The target is the HptB-dependent secretion and biofilm anti anti-sigma factor from Marinagarivorans: MIVEERENGKFILVLDDVFDFKRVEEFRACYEGISLEKSKEVSIDFTHTRYMDSSALGMLLNVKNYFKSSSATIKIVSVNEQIRKILTISRFDQRFVIE

The starting binder is a nanobody of 126 residues: DVQLVESGGGLVQAGGSLRVSCAASGRTFSKYAFGWFRQAPGKEREFVAAINRNGGSTYYADSVKGRFTISRDSAKNTVYLQMNSLKPEDTAVYYCAAVKAVIITSSRNERLYKYWGQGTQVTVSS

A model of the two together, with the target as the first chain:
């Protein structure tokens, strides 16, 4: 996983091919390394992600909770059809901006 | 953008040591995280090591952990891979790769790296 800093307080967390329970520590290290003071938007980028398990839903909620005090908008971006379906069934479109 | 040139490859006996270098050209060395990858003949390219842009965090493949050390020198715009206790299985072309990122973890996915060198051959004789 990588975190890219863009202009205007935008950060992009780019996921690997698989986003599952084994990635919990790695994912936390990534988003906890983002400055709460500088961040206005954090996008979780699924461009390379082909598979997501049920643990990933909890991991996404954890990043949202981490930024809850900072006013940053948390987005989910570039999901494939299968992952979009999982997020929609789980009502994540009501909790996250999904682009 | 960044251009990467590897050097320091060669022939070394098993149990020996070698340091390969990756010279990065450009004004933005401090904005890049770096990785080392290797490809043996007939095999897929595999992750070896990665280093964050500030040098604070390093990551290694299990097969090289404890034997290889990645480092960076911002004064020389250079990334190093110190390879100790070399084995014939370490024989490969070693590639330096870069991505403009504030954080990089144990990312083994070569598709996350935007810029690549041409590689340097390391040959470990028995």
């Amino acid at each position: 996983m990588i975190v890219e800093e863009r202009e205007n307080g935008k950060f992009i967390l780019v996921l690997d091919d698989v986003f599952d329970f084994k990635r919990v520590e790695e994912f936390r290290a990534c988003y906890e390394g983002i400055s709460l003071e500088k961040s206005k938007e954090v996008s979780i980028d699924f461009t390379h992600t082909r598979y997501m398990d049920s643990s990933a839903l909890g991991m996404l909620l954890n990043v949202k909770n981490y930024f809850k005090s900072s006013s940053a908008t948390i987005k989910i971006v570039s999901v494939n059809e299968q992952i979009r379906k999982i997020l929609t069934i789980s009502r994540f479109d009501q909790r996250f901006v999904i682009e | 953008d960044v251009q990467l040139v590897e050097s320091g490859g060669g022939l070394v006996q098993a149990g020996g040591s070698l340091r390969v270098s990756c010279a990065a050209s450009g004004r933005t060395f401090s904005k890049y995280a770096f990785g080392w990858f290797r490809q043996a003949p007939g095999k897929e390219r595999e992750f070896v090591a990665a280093i964050n842009r500030n040098g604070g965090s390093t990551y290694y493949a299990d097969s090289v952990k404890g034997r290889f050390t990645i480092s960076r020198d911002s004064a020389k715009n250079t990334v190093y891979l110190q390879m100790n206790s070399l084995k014939p299985e370490d024989t490969a072309v070693y590639y330096c790769a870069a991505v403009k990122a504030v954080i990089i973890t144990s990312s083994r996915n070569e598709r996350l790296y935007k810029y690549w060198g041409q590689g340097t051959q390391v040959t470990v004789s028995s």

The site combines target strands (Met1 to Glu5, Phe11, Val14), a helical face (Glu26 to Gly33) and loops carrying Asp16, Asp17 and His48. The binder's CDR3 loop lies along the first strand, with Val102 and Ile103 hydrogen bonding backbone to backbone with target Val3, and Thr105 with target Met1. Numbering runs sequentially along each chain, without an antibody scheme.

All structures and binding effects here are predicted by computation; none is measured. Each design mutates the current lead, initially the starting binder.

What happens when binder Ile104 is mutated to Lys?

Result: The mutation is predicted to destabilize the complex. Ile104 rests against target Ile2, whereas the Lys design has no reliable pose. A charged side chain is probably a poor partner for that hydrophobic residue.

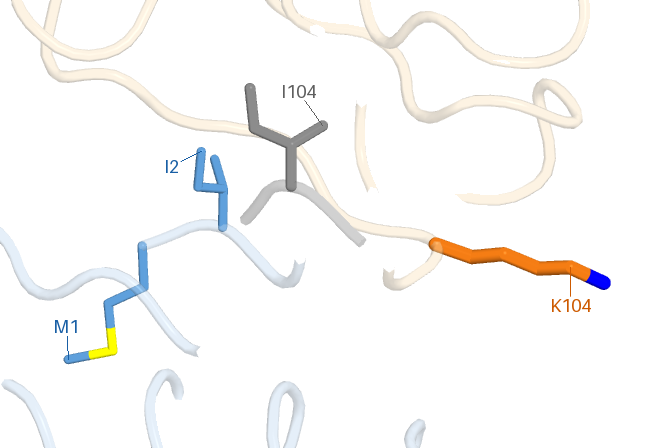
Ile104 (gray) to Lys (orange), overlaid on the earlier pose, with target Met1 and Ile2 (blue). In every panel, a dashed line is a polar contact in that particular model; some don't hold up in repeat predictions, and the text doesn't count them.

How does the binder fare with Ser106 to Asp and Ser107 to Asn?

Result: Together they are predicted to destabilize the complex. Ser106 only grazes target Glu26, and Ser107 target Met1 and Asp16. The mutant cannot be placed confidently. Repulsion between Asp106 and target Glu26 is plausible, but neither mutation is tested alone.

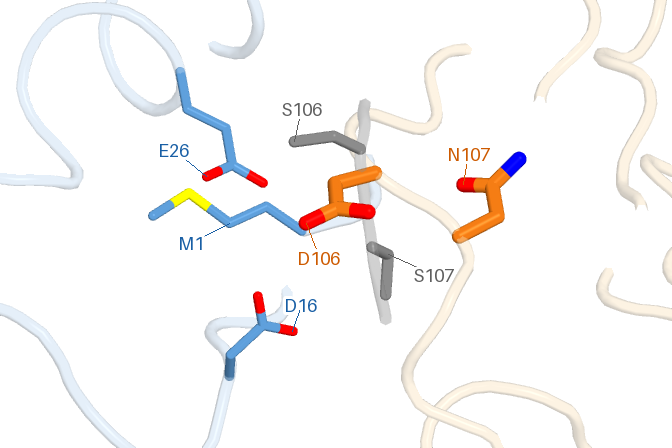
Ser106 to Asp and Ser107 to Asn, with target Met1, Asp16 and Glu26.

What does Thr105 to Ile do?

Result: Destabilization is predicted. Besides its backbone pairing, Thr105 hydrogen bonds to target Glu26 and the Met1 backbone, and lies against target Glu26 and Cys30. Ile yields no dependable pose, perhaps because it keeps Thr's branching near the backbone while losing the hydroxyl.

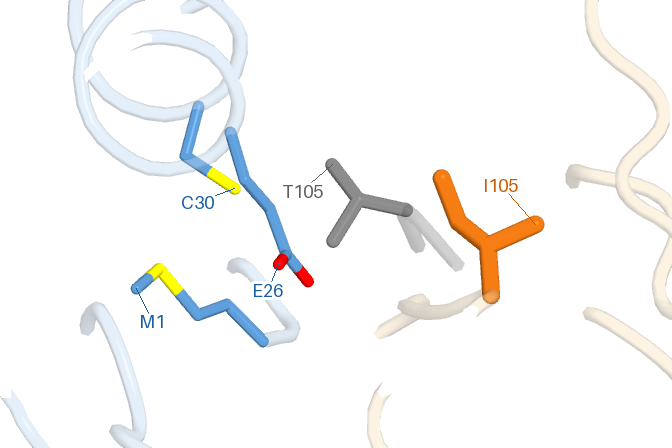
Thr105 to Ile, overlaid on the earlier pose, with target Met1, Glu26 and Cys30.

What follows from Ser106 to Thr with Arg111 to Leu?

Result: Predicted stability is essentially unchanged, and the current lead stays. Thr106 gains a backbone hydrogen bond to target Glu26, while binder Val102 loses its packing against target Val3. Leu111 makes no lasting contact, giving up Arg's salt bridge to target Asp17 but also its like-charge approach to target Arg50. Gains and losses may cancel.

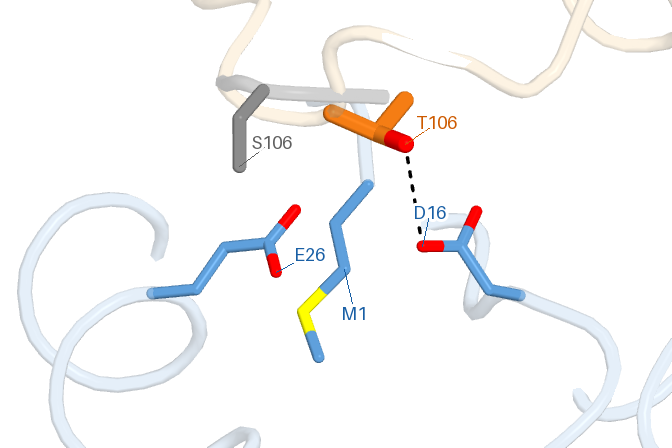
Ser106 to Thr, with target Met1, Asp16 and Glu26.

How do Ala101 to Leu and Ile104 to Phe affect the complex?

Result: The pair is predicted to destabilize it. Ala101 lightly brushes target Ile2, Val3 and Glu4, and Ile104 leans on target Ile2. No trustworthy pose emerges for the mutant. Either larger side chain might crowd the target strand.

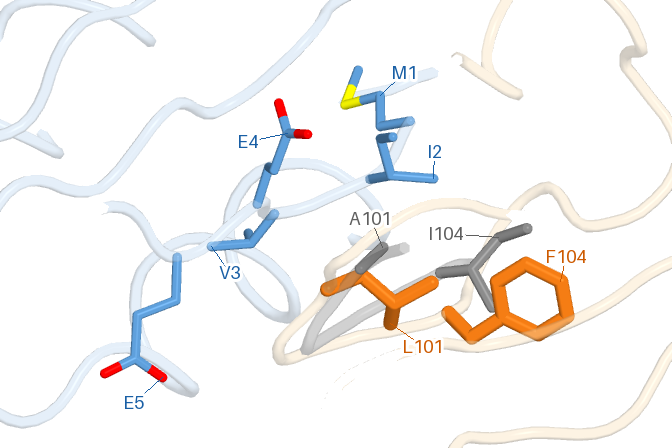
Ala101 to Leu and Ile104 to Phe, with target Met1 through Glu5.

What about Ile103 to Asp with Ser106 to Asn?

Result: This design is predicted to destabilize the complex. Ile103 nestles against target Val3, Cys30 and Gly33, spanning strand and helix, while Ser106 hardly reaches target Glu26. The new contacts are uncertain. Burying a charge in that nonpolar spot would probably be costly, though Asn106 may contribute.

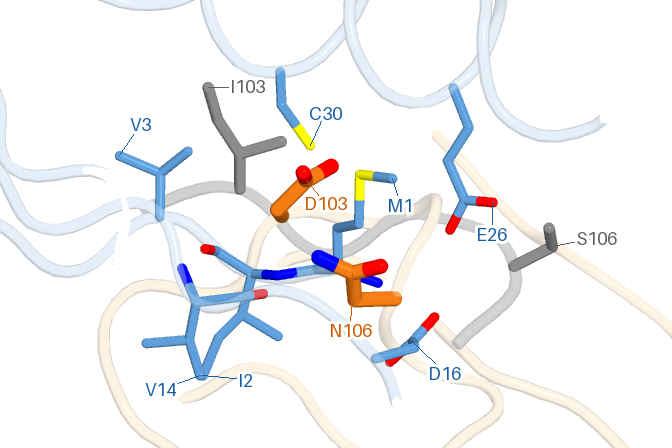
Ile103 to Asp and Ser106 to Asn, overlaid on the earlier pose, with target Val3, Glu26 and Cys30.

What is the effect of Ala101 to Asn?

Result: A less stable complex is predicted. Ala101 makes only glancing contact with target Ile2 to Glu4, and the mutant has no reliable pose, so the contacts explain little. A larger, polar group may fit badly beside the paired backbones.

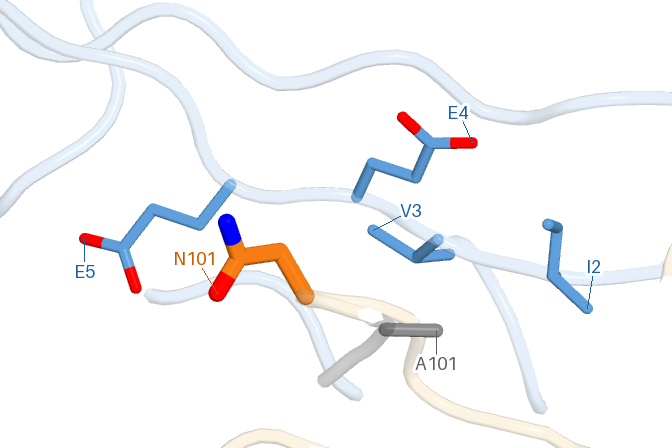
Ala101 to Asn, overlaid on the earlier pose, with target Ile2 through Glu5.

How does the binder respond to Val99 to Thr and Thr105 to Ser?

Result: These mutations are predicted to destabilize the complex. Val99 just reaches target Ile2, while Thr105 engages target Met1, Glu26 and Cys30. The mutant's placement is uncertain. Ser keeps the hydroxyl but lacks a methyl group that may help packing, although Thr99 could also be responsible.

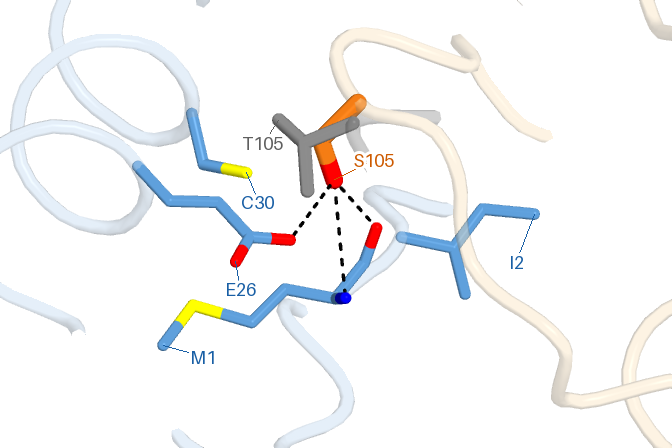
Thr105 to Ser, with target Met1, Ile2, Glu26 and Cys30.

What comes of Ser107 to Thr with Arg111 to Glu?

Result: The predicted effect is neutral, so the starting binder remains the current lead. Thr107 turns a faint contact with target Asp16 into a hydrogen bond. Glu111 trades the salt bridge to target Asp17, and the like-charge approach to target Arg50, for a hydrogen bond to target His48. Tolerance of both Leu and Glu suggests that Arg111 brings little net benefit.

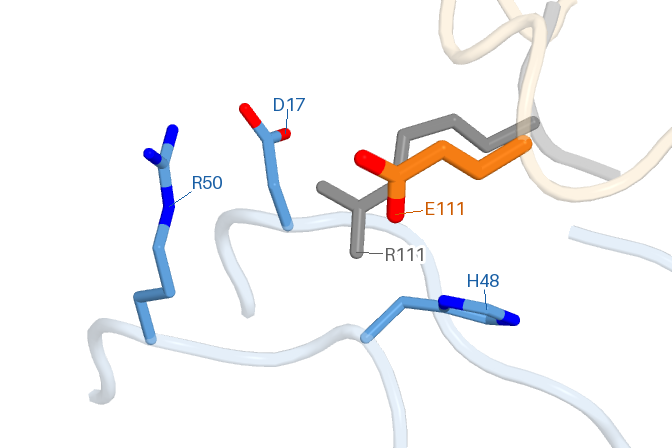
Arg111 to Glu, with target Asp17, His48 and Arg50.

What happens with Val102 to Leu and Arg108 to Gly?

Result: The pair is predicted to stabilize the complex, and this design becomes the current lead. Leu102 keeps the backbone bond and packing with target Val3, and now contacts target Phe11 instead of Glu5. An aromatic ring is plausibly a better partner for a hydrophobic side chain. Position 108 has no persistent target contact before or after, but binder Arg111 no longer sits near target Arg50. Neither mutation can take sole credit.

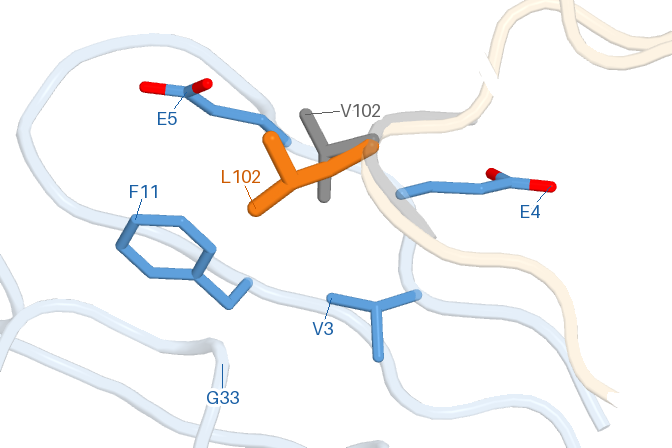
Val102 to Leu, with target Val3, Glu5 and Phe11.

How does the binder fare with Asn109 to Phe and Arg111 to Lys?

Result: A large stabilization is predicted, and both mutations are carried forward. In the lead being mutated, Asn109 only skims target Asp16 and Asp17, and Arg111 rests on target His48. Phe109 packs against Asp16, Asp17 and His48, while Lys111 keeps the His48 contact. A broad ring can cover even a polar loop, which may explain the gain, though its effect is not separated from that of Lys111.

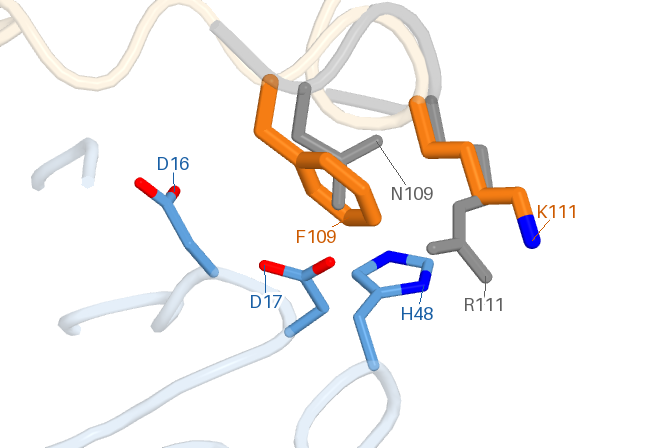
Asn109 to Phe and Arg111 to Lys, with target Asp16, Asp17 and His48.

What does Thr105 to Met do?

Result: It is predicted to stabilize the complex and joins the current lead. Met105 retains the backbone pairing with target Met1 and extends packing from target Glu26 to Ala29 and Cys30. Thr's other hydrogen bonds disappear, as does one between binder Ser107 and target Asp16. Since Ile fares worse in the starting binder, Met's length and flexibility probably matter more than hydrophobicity alone.

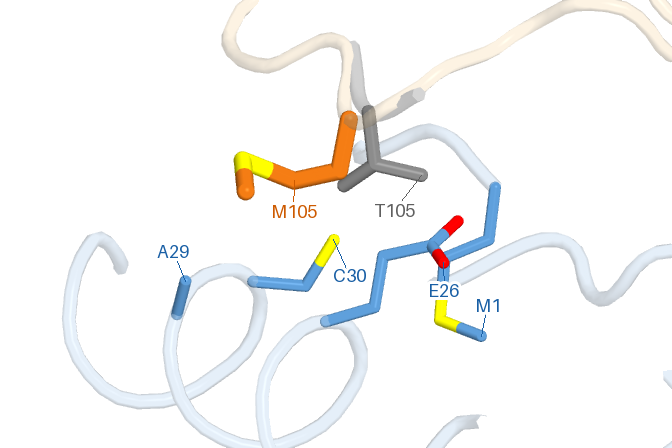
Thr105 to Met, with target Met1, Glu26, Ala29 and Cys30.

What follows from Ala101 to Leu with Phe109 to Gly?

Result: This combination is predicted to destabilize the complex greatly. In the current lead, Ala101 sits against target Ile2, and Phe109 covers target Asp16, Asp17 and His48. The mutant cannot be positioned reliably. Removing the ring, crowding the strand, or both could account for the loss.

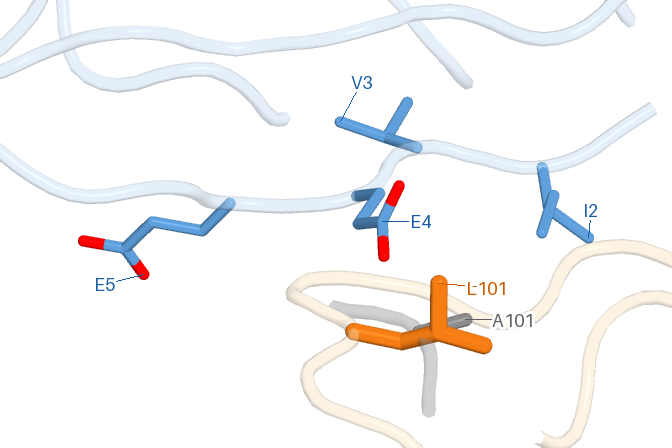
Ala101 to Leu, with target Ile2 through Glu5.

How do Ile103 to Val and Ser106 to Lys affect the complex?

Result: They are predicted to destabilize it strongly. Val103 preserves the backbone bond to target Val3 and packing with Val3 and Cys30, but no longer reaches target Gly33. Lys106 lies against target Glu26, as Ser does. Val may underfill the space, but so modest a contact change does not fully explain the drop, and Lys106 may share responsibility.

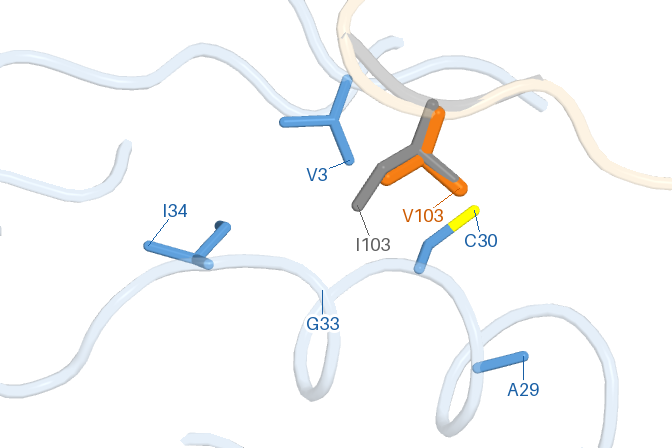
Ile103 to Val, with target Val3, Cys30 and Gly33.

What about Leu102 to Ser with Ile103 to Asp?

Result: A far less stable complex is predicted. Both original side chains touch target Val3, with Leu102 also reaching target Phe11, and Ile103 target Cys30 and Gly33. No dependable pose remains. The polar replacements probably strip away the hydrophobic packing around the backbone pairing.

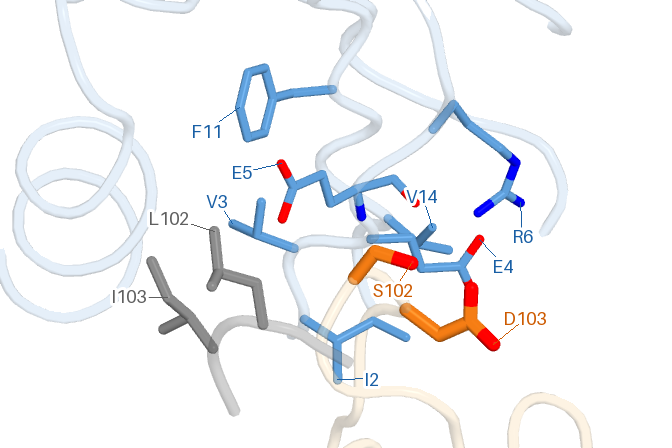
Leu102 to Ser and Ile103 to Asp, overlaid on the earlier pose, with target Val3, Glu5 and Phe11.

What comes of Ile103 to Leu and Leu112 to Tyr?

Result: Marked destabilization is predicted, and the current lead stays. Leu103 keeps its backbone bond and packing with target Val3 but loses target Cys30 and Gly33. Tyr112 retains Leu's contacts with target Met1, Ile2 and Val14, adds Leu15 and Asp16, and hydrogen bonds to the Met1 and Asp16 backbones. Binder Lys111 picks up contact with target His48, while binder Ala101 loses target Ile2. The lost helix packing may outweigh the additions, or Tyr may itself displace the loop.

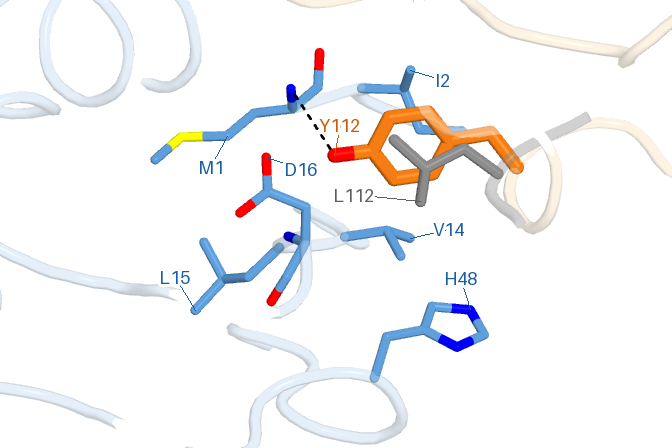
Leu112 to Tyr, with target Met1, Ile2, Val14, Leu15 and Asp16.

The best design overall carries Val102 to Leu, Thr105 to Met, Arg108 to Gly, Asn109 to Phe and Arg111 to Lys, and is predicted to form a far more stable complex than the starting binder.

Its sequence is: DVQLVESGGGLVQAGGSLRVSCAASGRTFSKYAFGWFRQAPGKEREFVAAINRNGGSTYYADSVKGRFTISRDSAKNTVYLQMNSLKPEDTAVYYCAAVKALIIMSSGFEKLYKYWGQGTQVTVSS

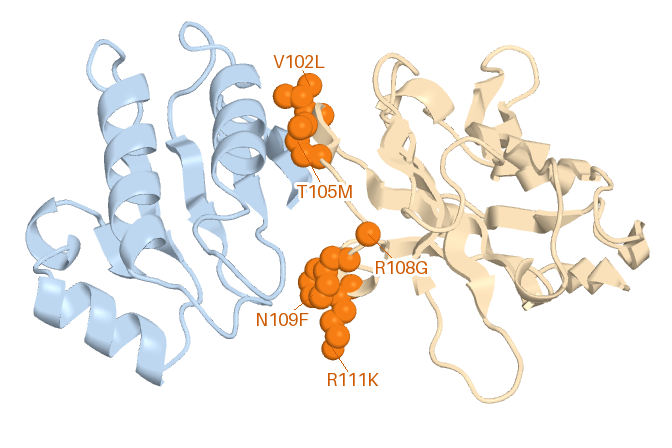
The final complex, with the target pale blue, the binder pale orange and side chains that differ from the start as orange spheres.

Against this target, the predictions favor a CDR3 whose backbone pairs with target Val3 through positions 102 and 103, and with target Met1 through 105, surrounded by well-fitted hydrophobic side chains. Leu102 reaches target Phe11, Ile103 spans target Val3, Cys30 and Gly33, and a long, flexible Met105 lies along the target helix. A small Ala101 and an aliphatic Ile104 meet target Ile2, while Leu112 covers target Met1, Ile2 and Val14. An aromatic ring at 109, over target Asp16, Asp17 and His48, accompanies the largest predicted gain. Binder position 111 appears more permissive.

The predictions disfavor Lys at 104, Asn at 101 and Ile at 105. On the less certain evidence of paired mutations, they also argue against bulk at 101, polar residues at 102 or 103, losing the ring at 109, and even Val or Leu in place of Ile103. Side-chain shape appears to count for more here than added hydrogen bonds or a preserved salt bridge.